Client: The target is an archaeal ribonuclease PIN domain-containing protein, or possibly one domain of it, and the binder is a 66-residue minibinder.

Target sequence: MSVEKKRVLVLDATVAYSGYDPFMVSEEQYTTSKIMSEIKKNSKLAIAVNLGVVKIRDPSENVVREIIEMVKNHCEEPNLSDADISVLALAYEFSKEGANALIISDDYSLQNMAKILGLKISRYGRPFIRHILYRVKICEKCKRKYSPDYPGKTCEICGGRILSKVVKRVKVYEKSSQGN

Starting binder: SSRIERLFRRLRRKAKTPKERDYVARTIRTARRWLAQGYSDEDVREFLRDVLRVLFGDNSDEDDDQ

Computed backbone of the complex, before any changes:
């Protein structure tokens, strides 16, 4: 019989500014070097790392590149930081290793991208984003569709105005509304 | 130093649960290791005060507390 895998938590920088207390958590906790460079060294998260309660682990460069490519292929939040990418990549790497990885973050953009990538994520102290929005650009005049990354404001075929429209809204359902 | 030892005693007095005692033991081991590695007294005291704040909500900047 399989043994239930231990949950591994991956913490982003927003944990340093929330009510999350790494000292009250029994699960294995990790963060990345890029997150450490963004937070104050006297923060609760930094102290937890210094005491070995939260461990530093950096994702492999190959996984980072893979995550960057996946993020570029989605239009929801293209402006994730290098630190955000490192968190996604680490959680992805843990999941590929068979661990039960859960990202802890209050960053809505990170939460949305984690869901798109099939990664588990939970907020501390805030509601989750419940929708993934898929957008396209459409000419209002001739109805020609363009990619979300199309830079022009006018249609190259007819000169009509380009509008950004939500064409699909996918509800992402979380099991708990608190500190999931 | 005597200031560091006072902070150790303060940490020990604050710890009420087995978990808190474990974290205080880790803190003291870390502080002693850093001193042996050549960290300054002031740097180690800063760390100890940060731990007091983070674990116990103790925001005093004083090294000597009853």
């Amino acid at each position: 019989m399989s043994v239930e895998k231990k949950r591994v938590l991956v913490l982003d920088a927003t944990v340093a500014y929330s009510g999350y207390d790494p000292f009250m958590v029994s699960e294995e906790q990790y963060t990345t070097s890029k997150i450490m460079s963004e937070i104050k060294k006297n923060s609760k998260l930094a102290i937890a790392v210094n005491l070995g309660v939260v461990k530093i682990r950096d994702p492999s460069e190959n996984v980072v590149r893979e995550i960057i490519e996946m993020v570029k292929n989605h239009c929801e939040e293209p402006n994730l930081s290098d630190a955000d990418i490192s968190v996604l990549a680490l959680a992805y790497e843990f999941s590929k290793e068979g661990a039960n990885a859960l990202i802890i973050s209050d960053d809505y953009s990170l939460q949305n991208m984690a869901k798109i990538l099939g990664l588990k994520i939970s907020r501390y102290g805030r509601p989750f984003i419940r929708h993934i929005l898929y957008r396209v650009k459409i000419c209002e005049k001739c109805k020609r569709k363009y990619s979300p990354d199309y830079p022009g404001k006018t249609c190259e075929i007819c000169g009509g105005r380009i509008l950004s429209k939500v064409v699909k809204r996918v509800k992402v359902y979380e099991k708990s509304s608190q500190g999931n | 130093s005597s200031r560091i030892e006072r902070l150790f005693r303060r940490l020990r007095r604050k710890a009420k649960t087995p978990k808190e005692r474990d974290y205080v033991a880790r803190t003291i081991r870390t502080a002693r290791r850093w001193l042996a590695q050549g960290y300054s007294d002031e740097d180690v005291r800063e760390f100890l005060r940060d731990v007091l704040r983070v674990l116990f909500g103790d925001n005093s900047d004083e090294d000597d507390d009853q």

What is the site like?

Consultant: The binder's second and third helices rest on a hydrophobic patch formed by target Phe23, Ile47, Leu51 and Val53, bordered by Asn42, Lys44 and Asn50. Every structure and binding outcome here is computed, not measured.

Client: What does changing binder threonine 27 to alanine do to binding?

Consultant: It greatly enhances predicted binding, and this design becomes the current lead. Both residues, in the second helix, only graze target Leu51. Binder Arg26 gains a hydrogen bond to the target's Gly52 backbone and binder Phe47 meets target Asn50, while binder Tyr23 loses its bond to the target's Phe23 backbone. The smaller side chain may let the helix settle better.

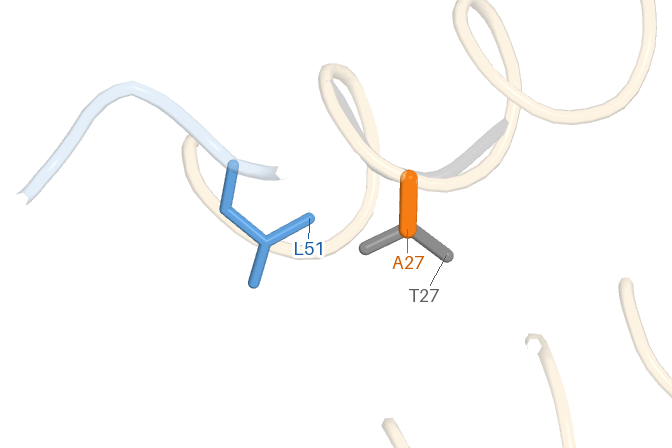
Threonine 27 to alanine beside target Leu51, with the old side chain gray, the new one orange and target residues blue. Dashes in these pictures mark polar contacts in a single prediction; the description keeps to bonds found in a majority of the models.

Client: Does lysine 19 to tyrosine raise, lower or preserve binding?

Consultant: It lowers it, in the prediction. Lys19, early in the second helix, has no steady target contact. Tyrosine lies against target Ser147 and Asp149 and hydrogen bonds to the latter, so the added contacts don't explain the decline.

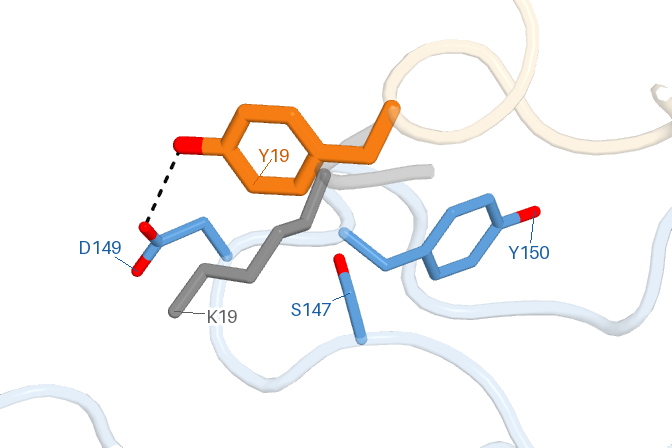
Lysine 19 to tyrosine, with target Ser147, Asp149 and Tyr150.

Client: Is tyrosine 23 to arginine a stronger or weaker binder than the current lead?

Consultant: A far weaker one, as modelled. Tyr23, in the second helix, covers target Phe23 and Val53, whereas the arginine design finds no reliable placement. A charge probably suits that greasy surface poorly.

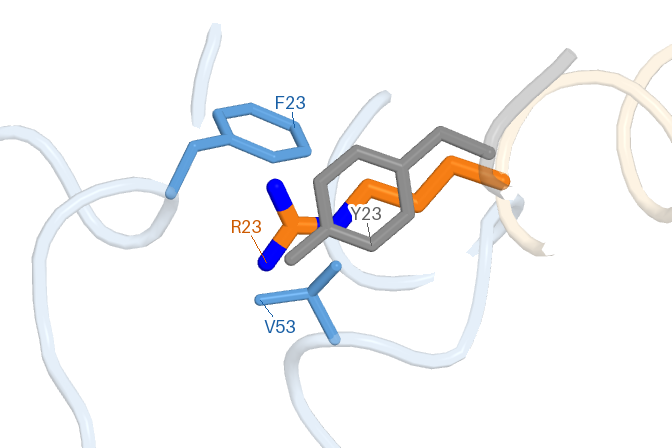
Tyrosine 23 to arginine, with target Phe23 and Val53.

Client: Is complex formation favoured or disfavoured by alanine 27 to glutamine?

Consultant: Strongly disfavoured, by prediction. Alanine just brushes target Leu51, and with glutamine the binder's position becomes uncertain. Since alanine also beats threonine, I infer that room here is tight.

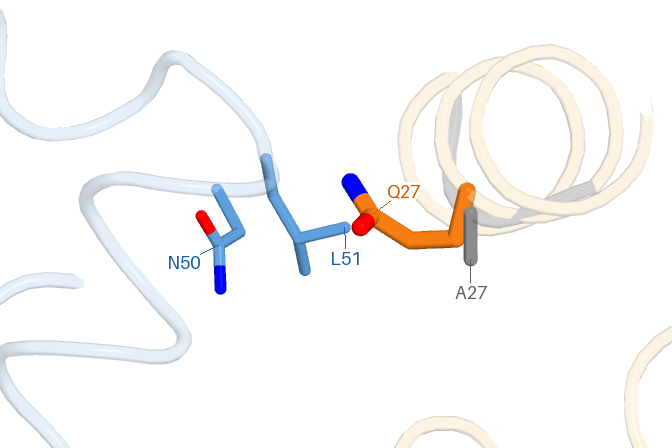
Alanine 27 to glutamine, laid onto the earlier pose beside target Asn50 and Leu51.

Client: What does arginine 26 to methionine do?

Consultant: It impairs predicted binding. From the second helix, Arg26 leans on target Leu51 and hydrogen bonds to the backbone of Leu51 and Gly52. Methionine keeps the packing but has no donor for those bonds.

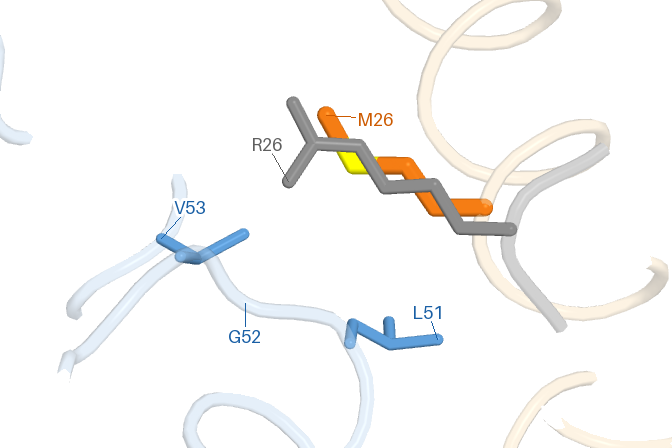
Arginine 26 to methionine, with target Leu51, Gly52 and Val53.

Client: Does arginine 26 to lysine raise, lower or preserve binding?

Consultant: The prediction is that it lowers it. Lysine loses both backbone bonds and scarcely reaches target Leu51. Positive charge alone seems insufficient; arginine's broad guanidinium group can bridge neighbouring carbonyls.

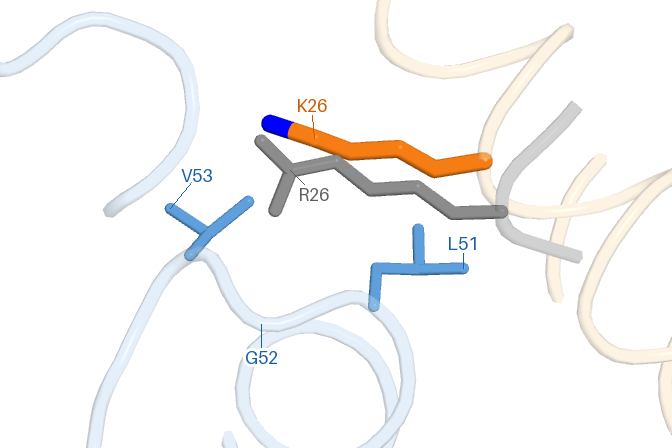
Arginine 26 to lysine, with target Leu51, Gly52 and Val53.

Client: Is threonine 17 to serine stronger or weaker than the current lead?

Consultant: Neither; it is expected to bind about equally. Neither residue holds a steady target contact from this binder loop, so the lost methyl group appears dispensable. Thr17 stays.

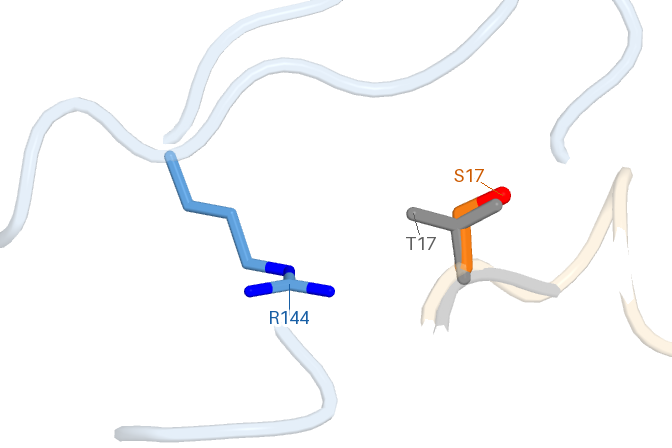
Threonine 17 to serine, near target Arg144.

Client: Does arginine 26 to glutamate favour the complex?

Consultant: It disfavours the modelled complex. Glutamate still rests on target Leu51, but the bonds to Leu51 and Gly52 vanish. A carboxylate cannot donate hydrogen bonds to backbone carbonyls.

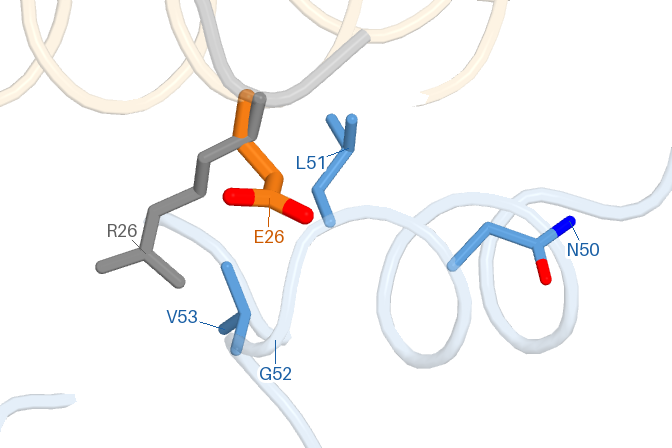
Arginine 26 to glutamate, with target Asn50, Leu51, Gly52 and Val53.

Client: How does threonine 17 to histidine affect binding?

Consultant: It leaves predicted binding about unchanged. Like threonine, the larger ring makes no lasting target contact, and the replacement is not kept.

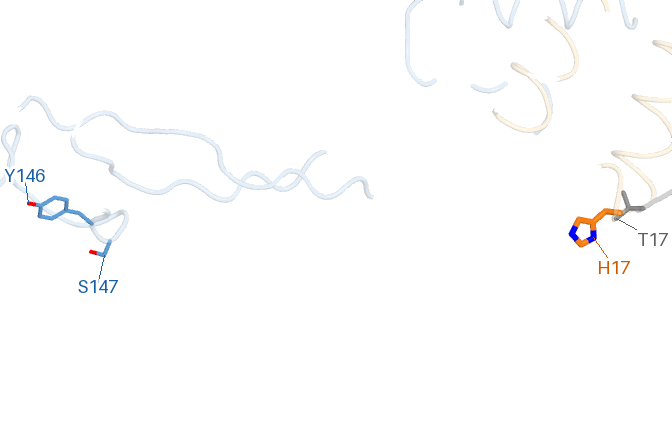
Threonine 17 to histidine, near target Tyr146 and Ser147.

Client: Does lysine 16 to tryptophan raise, lower or preserve binding?

Consultant: It roughly preserves it, as computed. Lys16, in the same loop, has no stable partner. Tryptophan reaches target Lys165 and Val166 and the binder shifts, but with no net benefit, so lysine stays.

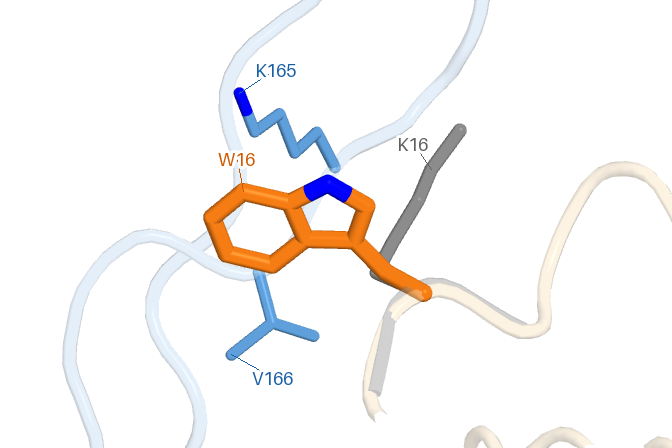
Lysine 16 to tryptophan, with target Lys165 and Val166.

Client: Is tyrosine 39 to tryptophan stronger or weaker?

Consultant: Neither; the two are predicted to be comparable. Both rings sit away from the target, in the loop before the third helix. Binder Thr30 gains a hydrogen bond to the target's Asn50 backbone, yet the current lead stands.

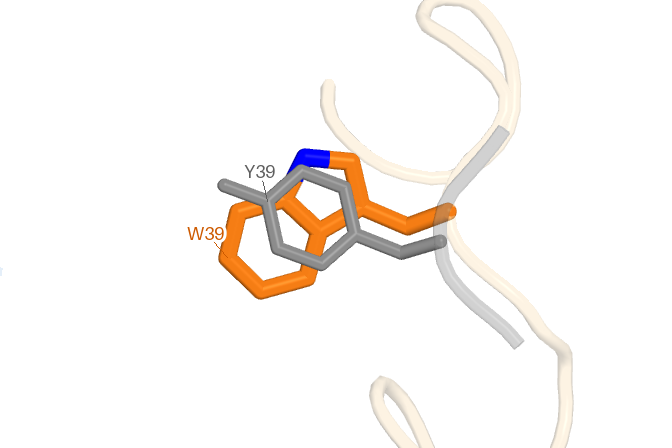
Tyrosine 39 to tryptophan, with no target residue close enough to draw.

Client: Is the complex favoured or disfavoured by arginine 26 to leucine?

Consultant: Strongly disfavoured, the prediction says. Leucine forms neither backbone bond and hardly meets target Leu51, and binder Phe47 loses target Asn50. A short, branched side chain seems to supply neither arginine's reach nor its bonding.

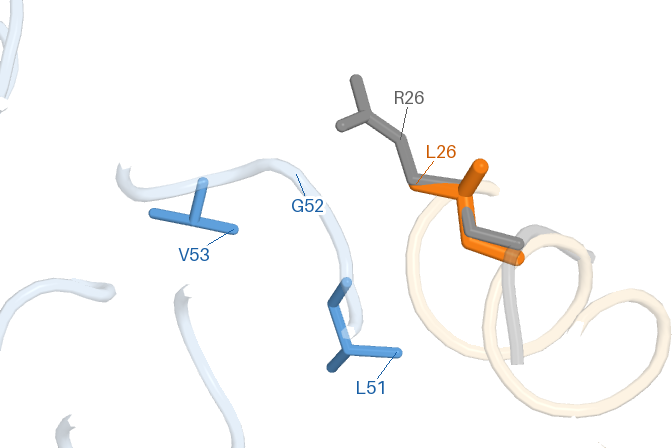
Arginine 26 to leucine, with target Leu51, Gly52 and Val53.

Client: What does tyrosine 23 to leucine do?

Consultant: It enhances predicted binding, making this design the current lead, with Ala27 retained. Leucine keeps tyrosine's contact with target Phe23 but gives up Val53. Binder Lys19 now hydrogen bonds to the target's Phe23 backbone, and binder Thr30 to the Asn50 backbone. A more compact hydrophobic group may let the helix sit closer.

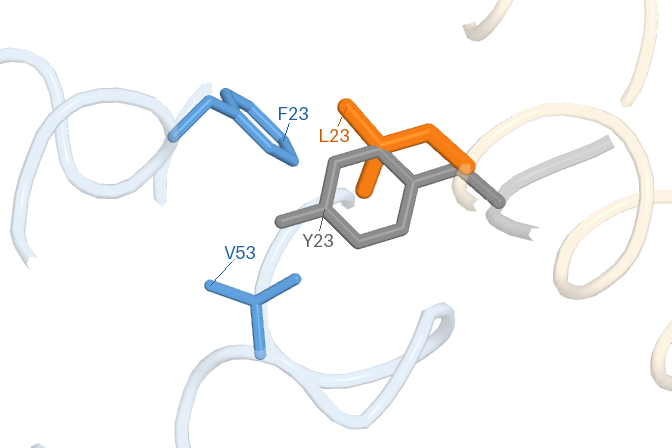
Tyrosine 23 to leucine, with target Phe23 and Val53.

Client: Does tryptophan 34 to arginine raise, lower or preserve binding?

Consultant: It about preserves modelled binding. Trp34, late in the second helix, lies against target Asn50. Arginine hydrogen bonds to that residue instead, while binder Thr30 loses its bond there. The changes may cancel, and Trp34 stays.

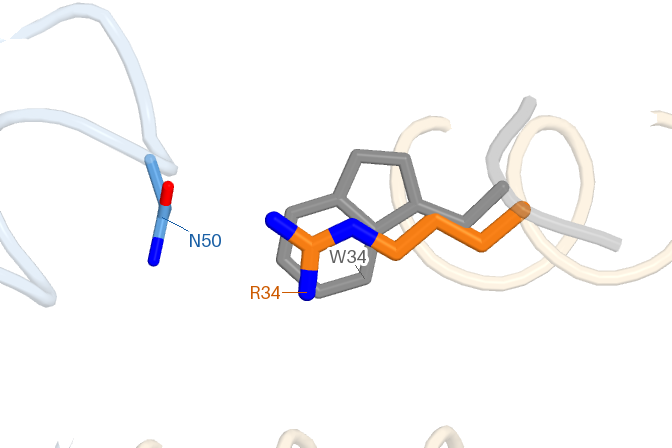
Tryptophan 34 to arginine, with target Asn50.

Client: Is arginine 53 to lysine stronger or weaker than the current lead?

Consultant: Neither; it should bind similarly, by prediction. Arg53, in the third helix, hydrogen bonds to the target's Asn42 backbone, while lysine has no steady contact. That bond apparently contributes little, though arginine remains.

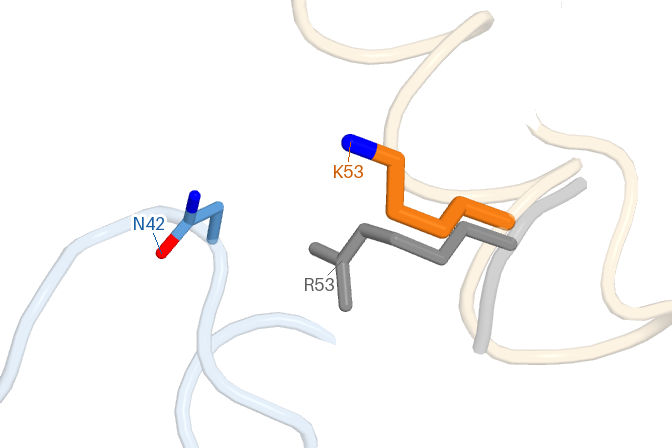
Arginine 53 to lysine, with target Asn42.

Client: Does leucine 55 to glutamate favour the complex?

Consultant: It heavily disfavours the predicted complex. Leu55, in the third helix, presses on target Phe23, and the glutamate design has no dependable docking position. Burying a charge against that ring is probably costly.

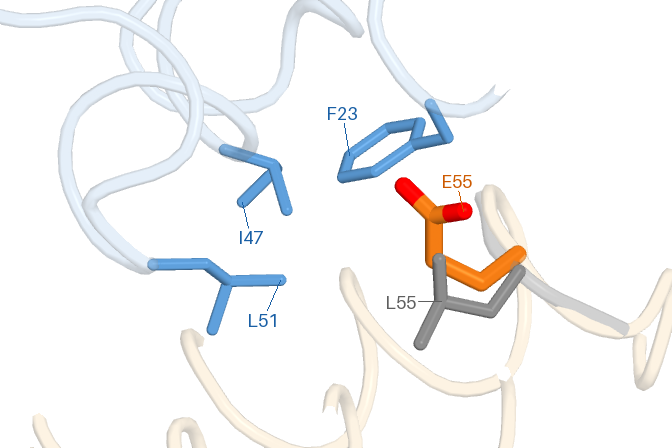
Leucine 55 to glutamate, laid onto the earlier pose beside target Phe23, Ile47 and Leu51.

Client: What does arginine 26 to glutamine do?

Consultant: It impairs computed binding. Glutamine keeps contact with target Leu51 but loses both backbone bonds. Its amide can donate hydrogen bonds, but perhaps lacks the reach.

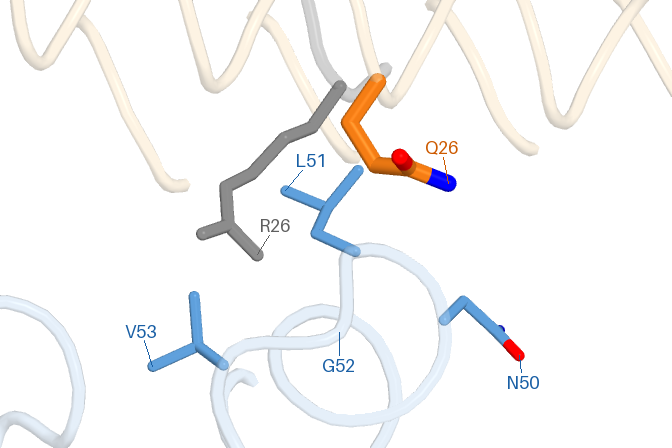
Arginine 26 to glutamine, with target Asn50, Leu51, Gly52 and Val53.

Client: With Leu23 in place, does lysine 19 to tyrosine raise, lower or preserve binding?

Consultant: It raises predicted binding, and this design becomes the current lead. Tyrosine keeps lysine's hydrogen bond to the target's Phe23 backbone and adds packing on target Ser147, as the binder shifts. The same replacement hurts alongside binder Tyr23, so the smaller leucine, a helical turn away, may give the ring room.

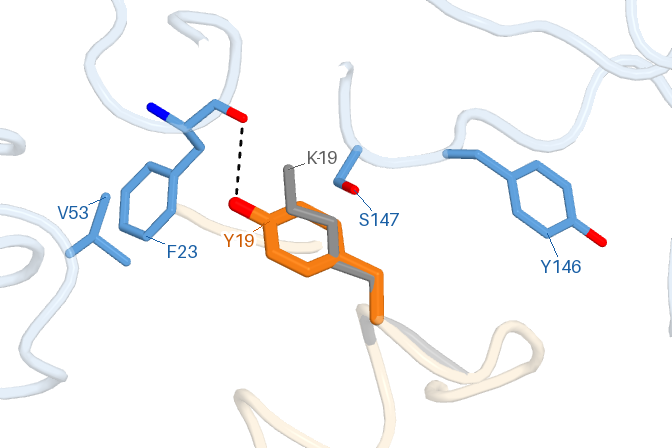
Lysine 19 to tyrosine, with target Phe23, Val53, Tyr146 and Ser147.

Client: Which design is best overall?

Consultant: That one, combining threonine 27 to alanine, tyrosine 23 to leucine and lysine 19 to tyrosine. It is predicted to bind far better than the start, with a confidently modelled interface.

Final binder: SSRIERLFRRLRRKAKTPYERDLVARAIRTARRWLAQGYSDEDVREFLRDVLRVLFGDNSDEDDDQ

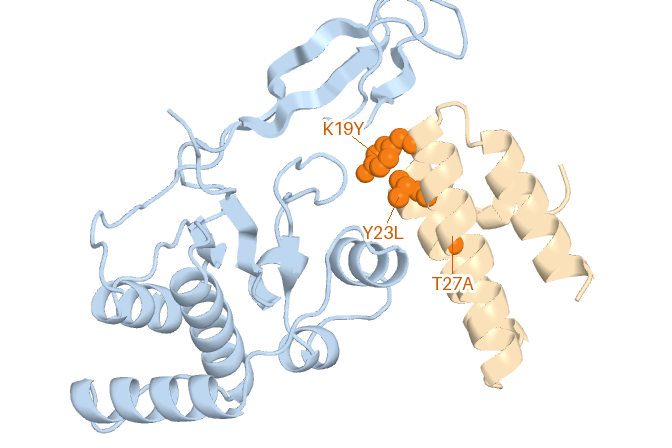
The final complex, with the target pale blue, the binder pale orange and side chains that differ from the start as orange spheres.

Client: So what does this target want from a binder?

Consultant: The predictions favour hydrophobic cover for target Phe23 and Ile47, supplied by binder Leu23, Phe47, Val54 and Leu55, although 47 and 54 are untested. They favour small alanine at 27, and arginine at 26, which beats every alternative tried and, in the final model, bonds to the target's Leu51 backbone. Tyrosine at 19 helps when paired with Leu23.

Around that core, the final model has salt bridges from binder Glu20 to target Arg144 and from binder Glu46 to target Lys41, both also untested. Binder positions 16, 17, 34, 39 and 53 tolerate the replacements tried, though 16 and 17 touch the target in the final pose and may be less free there.

The predictions argue against charge at 23 or 55, bulk at 27 and giving up Arg26. They also warn against judging a replacement by its added contacts alone, since its value can depend on its neighbours.